# Nanobody swaps against a cold shock domain

The target, a cold shock domain-containing protein from Bacillus mycoides: MKTTGVCSWFQVEKGYGFIKADSGEENIFVHHTQIYSKGLKNLTVGEPLEFELTIDPNGKKIAENVTGPNGASVQGK

The starting nanobody: QVQLVESGGGLVQAGGSLRLSCTASGYSVSDMPMAWYRQAPGKERELVAAIYDDTTREYADSVKGRFTISRDNTKNTVSLQMDSLKPEDTAVYYCNALRFDERTPKLSSFWGQGTQVTVSS

Predicted structure:
């Protein structure tokens, strides 16, 4: 399911972070392997994102195919 | 094996306070972000608060200004201070921890058994 949101937090050294969807869904995990970037695969807090939201059977929320707006490279650092 | 044990729930009058505690074993509370969720009867489980690091926390709109999440790495606990409680805060509260295996890669989620909070009017 494609959705939009912003980065809530990202830990560069560990390569993962969390996203808040514009729909209100929070605590959505993102791993750097799912981030589209022409540069470094990291995120800046507050940057706008597009992604596919998956909720696994154990209730964990995961973002896949993460890009900036309109499929663009993420801003990152 | 990861175990999460919540405590501190109970019955309290509206306007009162409770402090929930989640003690982890087989898991360091500083490993990954941790969270408190809650589930009222007939409703889906919802995020209450998450602690991402020492300076970054996230709260549901309905609890902002009333609840505070914290962690104590020495005691290996995550706590939820709940002030100005309302009847709509009545729910089972669950501690949530995550583990990420970089090799697979796979995210695993762990939950406690929950602690009941009941707020009477």
């Amino acid at each position: 399911m494609k959705t939009t949101g912003v980065c809530s937090w990202f830990q560069v050294e560990k390569g993962y972070g969390f996203i808040k969807a514009d729909s209100g869904e929070e605590n959505i995990f993102v791993h750097h392997t799912q981030i589209y970037s022409k540069g470094l695969k990291n995120l800046t807090v507050g940057e706008p994102l597009e992604f596919e939201l998956t909720i696994d059977p154990n209730g964990k929320k995961i973002a896949e195919n993460v890009t900036g707006p309109n499929g663009a490279s993420v801003q990152g650092k | 094996q990861v175990q999460l044990v919540e405590s501190g729930g109970g019955l309290v009058q509206a306007g009162g306070s409770l402090r929930l505690s989640c003690t982890a074993s087989g898991y360091s509370v500083s490993d990954m972000p941790m969270a408190w969720y809650r589930q009222a009867p007939g409703k889906e489980r919802e995020l209450v608060a998450a602690i991402y690091d020492d300076t970054t926390r996230e709260y549901a709109d309905s609890v902002k200004g009333r609840f505070t999440i914290s962690r104590d790495n020495t005691k290996n606990t995550v706590s939820l201070q709940m002030d100005s409680l309302k009847p709509e805060d009545t729910a089972v509260y669950y501690c949530n921890a995550l583990r990420f295996d970089e090799r697979t890669p796979k995210l695993s989620s762990f939950w406690g058994q929950g602690t009941q909070v009941t707020v009477s009017s």

The target's site includes S8, W9, Y16, F18, K20, F29, H31, K60 and I62 on strands, and K14, E26, N27 and N58 in loops. It offers exposed aromatic rings among polar and charged side chains. Numbering runs sequentially along each chain, without an antibody scheme.

Every structure here is modeled, and every binding outcome is a prediction from those models. Each trial alters the baseline, meaning the best design so far.

## 1. Y52L and D53M

The predicted outcome for Y52L with D53M is a large loss against the baseline. In CDR2, Y52 lay against target W9 and F18 and hydrogen-bonded to N27, while D53 touched and hydrogen-bonded to W9. Neither replacement suits those bonds, which may explain why the variant finds no reliable pose.

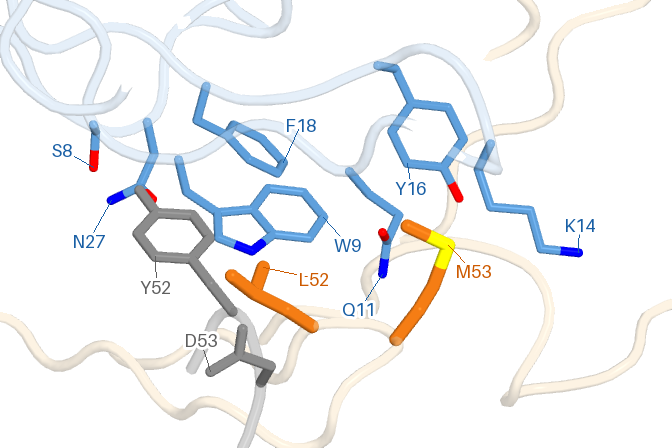
Y52L and D53M near target W9, F18 and N27, with old side chains gray, new ones orange and target residues blue. Each close-up shows one of several predicted models, with close polar atoms joined by dashes; the text goes by what most predictions agree on, which may be fewer bonds.

## 2. P33L, T56K and L98V

Under P33L, T56K and L98V, predicted binding is much worse. Binder P33, in CDR1, sat against target W9, Y16 and F18; binder T56 touched W9, and L98 met F18 and K60. All three swaps reshape the contact with the aromatic patch. With no dependable pose, their effects cannot be separated.

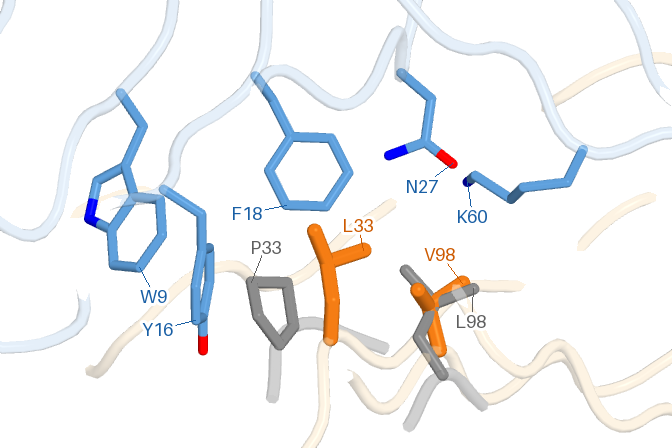
P33L and L98V laid onto the baseline pose, near target W9, Y16, F18 and K60.

## 3. S28T and S109D

The binder bearing S28T and S109D is expected to stick far less well than the baseline. Binder position 28 makes no steady contact either way. In CDR3, S109 touched target K60 and made a backbone hydrogen bond to N58. Aspartate loses both and sits near target D56, so charge repulsion is a plausible cause.

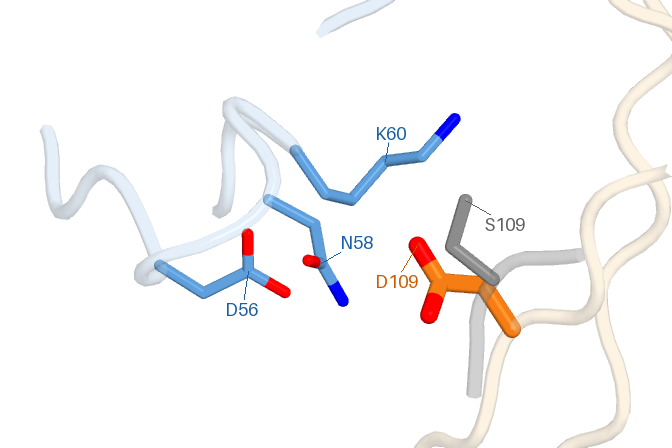
S109D near target D56, N58 and K60.

## 4. D31E and E58Q

The D31E, E58Q variant is the stronger predicted binder. Binder position 31 keeps its backbone hydrogen bond to target K14. Binder E58 hydrogen-bonded to target S8 but pressed against the like-charged E26; neutral glutamine loses the bond and only grazes E26. Relief from repulsion probably outweighs the lost bond, though neither swap is tested alone. Both enter the baseline.

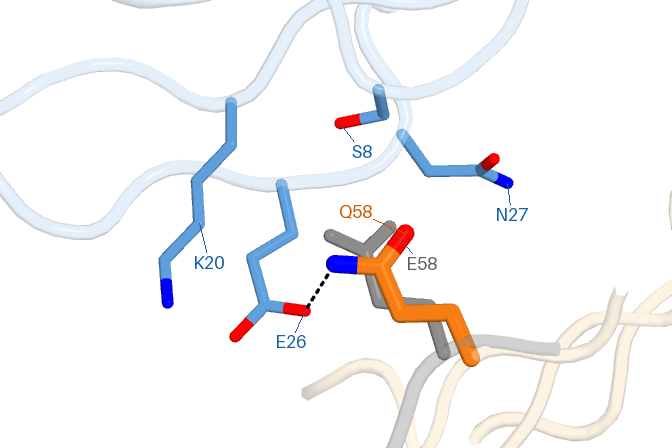
E58Q near target S8, K20, E26 and N27.

## 5. Q58D, F100Y and E102P

Q58D, F100Y and E102P together give a large predicted loss. Binder D58 puts a negative charge back beside target E26. In CDR3, Y100 keeps the phenylalanine's contacts with target F29 and H31 and adds a hydrogen bond to H31, while P102 gives up a faint touch on K14. The restored repulsion is a reasonable suspect, and the extra bond does not rescue the combination.

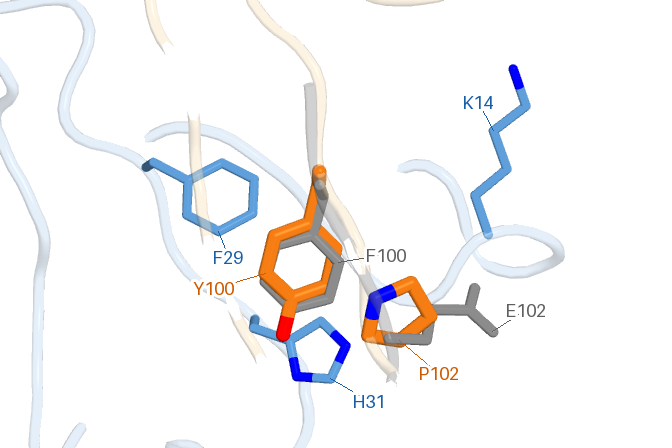
F100Y and E102P near target K14, F29 and H31.

## 6. Y52G and F100G

With Y52G and F100G, modeled binding is far worse, and no convincing pose emerges. The binder loses one ring that covered target W9 and F18 and another that covered F29 and H31. Glycine has no side chain to fill either space, and it can also loosen loops.

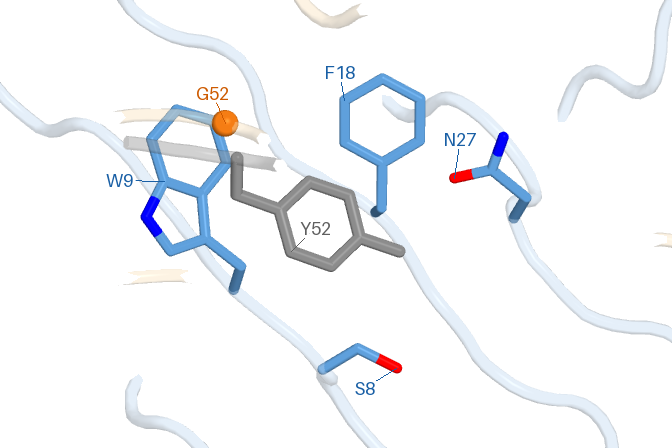
Y52G laid onto the baseline pose, near target W9, F18 and N27.

## 7. P33M, Y52S and L107Q

A binder carrying P33M, Y52S and L107Q is predicted to hold the target much more weakly. P33 and Y52 shared target W9 and F18, while L107, in CDR3, rested on F29 and K60. A flexible chain replaces proline, serine removes a ring, and glutamine makes a greasy contact polar. Any of these could explain why the model cannot place the variant reliably.

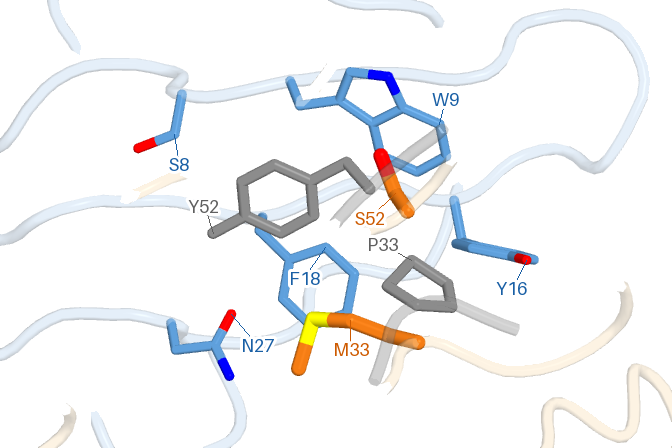
Y52S and P33M laid onto the baseline pose, near target W9, Y16, F18 and N27.

## 8. P33I and L98I

The P33I, L98I variant is by far the weaker predicted binder and has no settled pose. Both original residues touched target F18, and P33 also met W9. Isoleucine is hydrophobic too, but it branches next to the backbone, which suggests that shape matters here as well as greasiness.

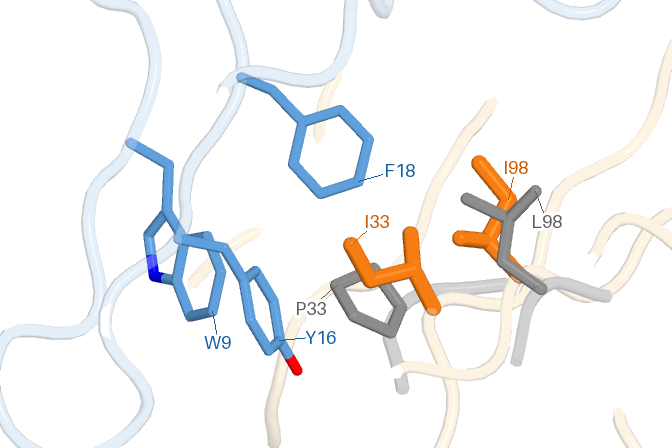
P33I and L98I laid onto the baseline pose, near target W9, Y16 and F18.

## 9. E31D, P33A and E102G

For E31D, P33A and E102G, the prediction is a large loss, without a trustworthy pose. The binder's D31 simply restores the starting residue, and E102 only brushed target K14. Suspicion therefore falls on P33A, which offers less surface to target W9 and F18 and frees the backbone, although glycine at 102 could also unsettle CDR3.

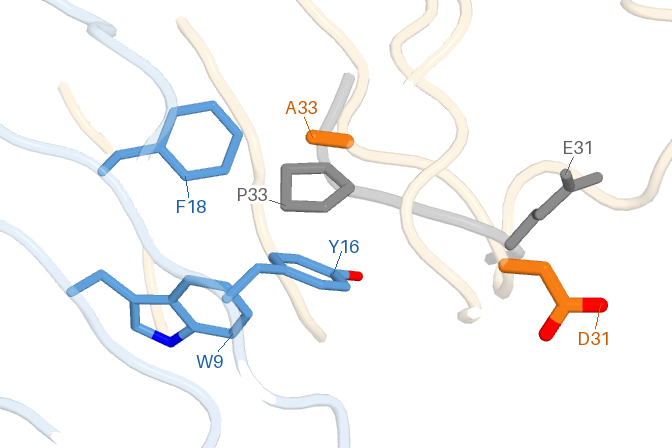
P33A and E31D laid onto the baseline pose, with target W9, Y16 and F18.

## 10. A50T and L107M

Under A50T and L107M, predicted binding is worse. Binder M107 preserves leucine's contacts with target F29 and K60, including the backbone hydrogen bond to K60. In CDR2, A50 scarcely reached target N27; threonine touches it and forms a hydrogen bond, but the binder's framework Y37 loses its own bond to N27. The new bond may merely displace an existing one.

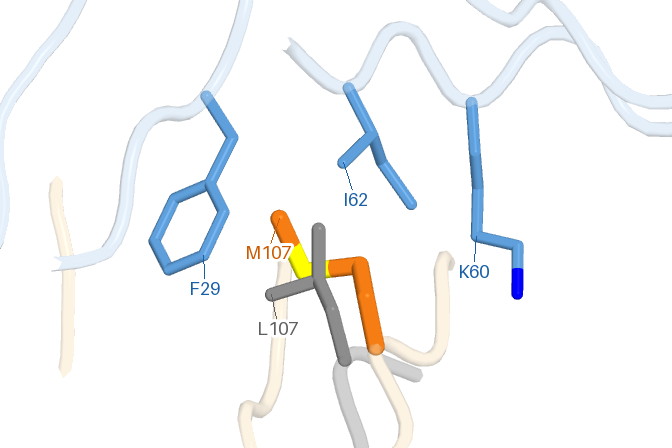
L107M near target F29, K60 and I62.

## 11. P33G, L107K and S109G

The binder bearing P33G, L107K and S109G is expected to stick far less well, and its pose is unresolved. The glycines strip away side chains that met target W9 and F18 (from position 33) and K60 (from 109). Lysine brings a positive charge where leucine lay against target F29 and K60, so repulsion may compound the lost packing.

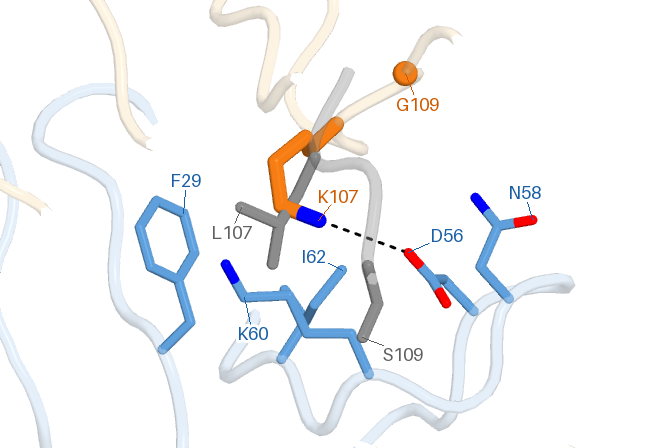
L107K and S109G near target F29, N58, K60 and I62.

## 12. P33E and F100L

The P33E, F100L variant is a much weaker predicted binder, with no reliable placement. Glutamate puts a charge where proline met target W9 and F18, a patch poorly suited to it. Leucine stays hydrophobic but lacks the flat ring that lay against target F29 and H31. Either could be responsible.

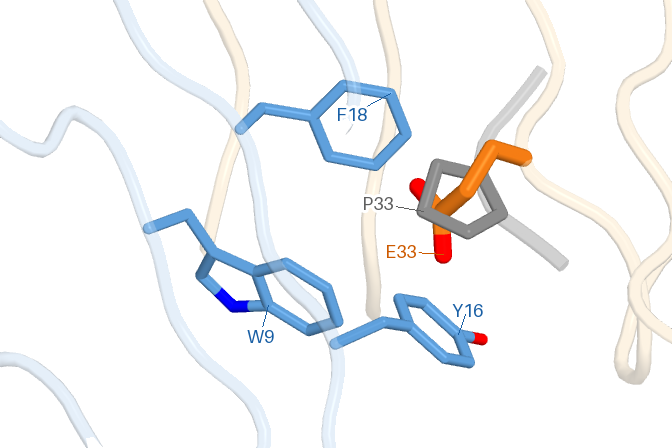
P33E laid onto the baseline pose, near target W9, Y16 and F18.

## 13. S28A, D54E and S109T

The predicted outcome for S28A, D54E and S109T is a gain. Binder positions 28 and 54 have no steady target contact before or after, and T109 touches target K60 more lightly than serine did. The contacts do not explain the improvement. All three swaps join the baseline.

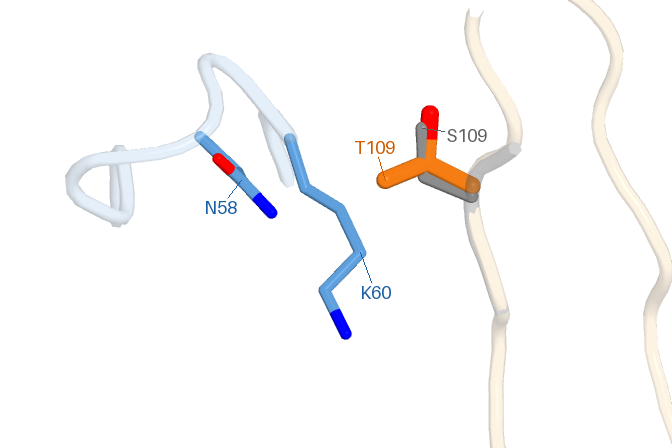
S109T near target N58 and K60.

## 14. S30N and Y52F

With S30N and Y52F, modeled binding is worse. Binder F52 still covers target W9 and F18 but lacks the hydroxyl that bonded to N27. In CDR1, N30 loses serine's marginal contact with target K14. The missing hydrogen bond looks the likelier cause.

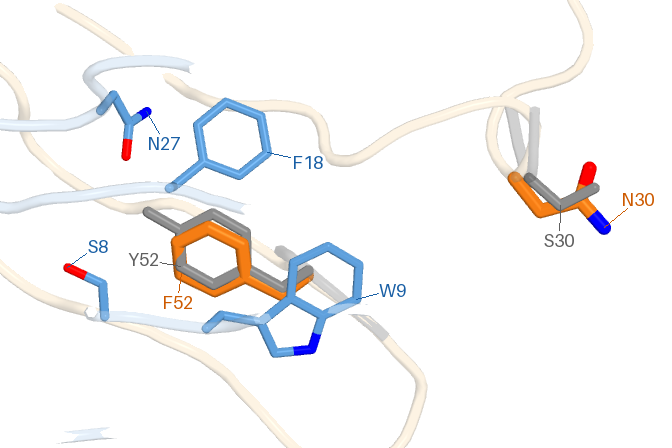
Y52F and S30N, with target W9, F18 and N27.

## 15. Y52F and Q58W

A binder with Y52F and Q58W is predicted to stick less well than the baseline. Binder W58 rests against target E26, where glutamine had skimmed S8, K20 and E26. F52 again keeps its ring contacts without the bond to target N27, and binder Y37 loses its bond there too. Two losses sharing Y52F suggest that the hydroxyl matters, though neither isolates it.

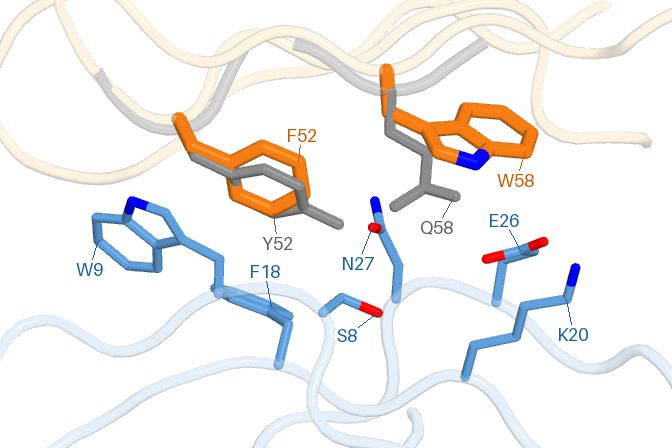
Y52F and Q58W near target W9, F18, E26 and N27.

## 16. A35G and L107V

The A35G, L107V variant is much the weaker predicted binder and lacks a credible pose. Binder A35 made only slight contact with target N27, whereas L107 lay against F29, K60 and I62. Shorter valine may fail to span that surface, and glycine may destabilize the binder's own fold.

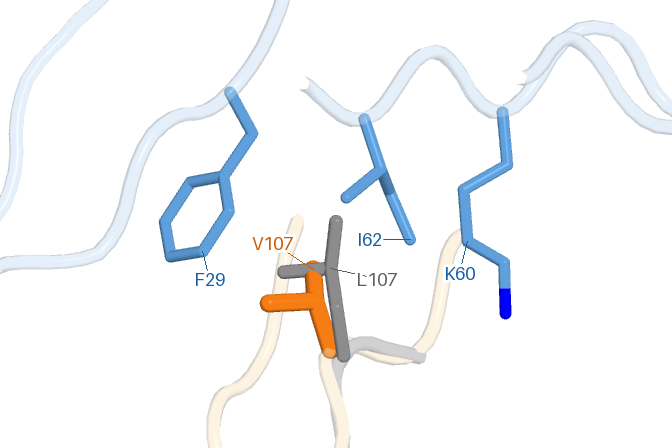
L107V laid onto the baseline pose, near target F29, K60 and I62.

## The final design

The best design comes from trial 13 and carries S28A, D31E, D54E, E58Q and S109T. It is predicted to bind far better than the starting nanobody, with moderate confidence in the modeled interface.

Its sequence: QVQLVESGGGLVQAGGSLRLSCTASGYAVSEMPMAWYRQAPGKERELVAAIYDETTRQYADSVKGRFTISRDNTKNTVSLQMDSLKPEDTAVYYCNALRFDERTPKLSTFWGQGTQVTVSS

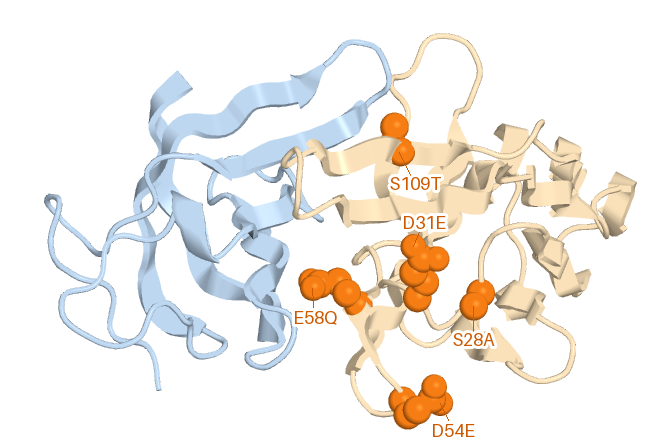
The whole final complex, with the target pale blue, the binder pale orange and side chains that differ from the start as orange spheres.

## What this target wants

The predictions favor close-fitting hydrophobic cover for the target's rings. Binder P33 meets W9, Y16 and F18, supported by M32 on Y16 and F29 and by L98 on F18. Every variant replacing that proline lost its reliable pose, though always alongside other swaps. Tyrosine is favored at binder position 52, with its ring on target W9 and F18 and its hydroxyl at N27. In CDR3, the favored arrangement is phenylalanine at 100 against target F29 and H31, and leucine at 107 against F29, K60 and I62.

Around this core, the final model retains hydrogen bonds from binder Y37 to target N27, binder D53 to target W9, and binder W111 to the backbone of target N58. Binder L47 adds packing on target E26 and N27, and binder T56 on W9.

At the edges, the predictions favor neutral polar side chains: glutamine at binder position 58, near target E26, and threonine at 109, where aspartate would approach target D56. They argue against acids at those two positions, against shrinking or charging the hydrophobic core, and against new contacts that cost existing bonds to target N27.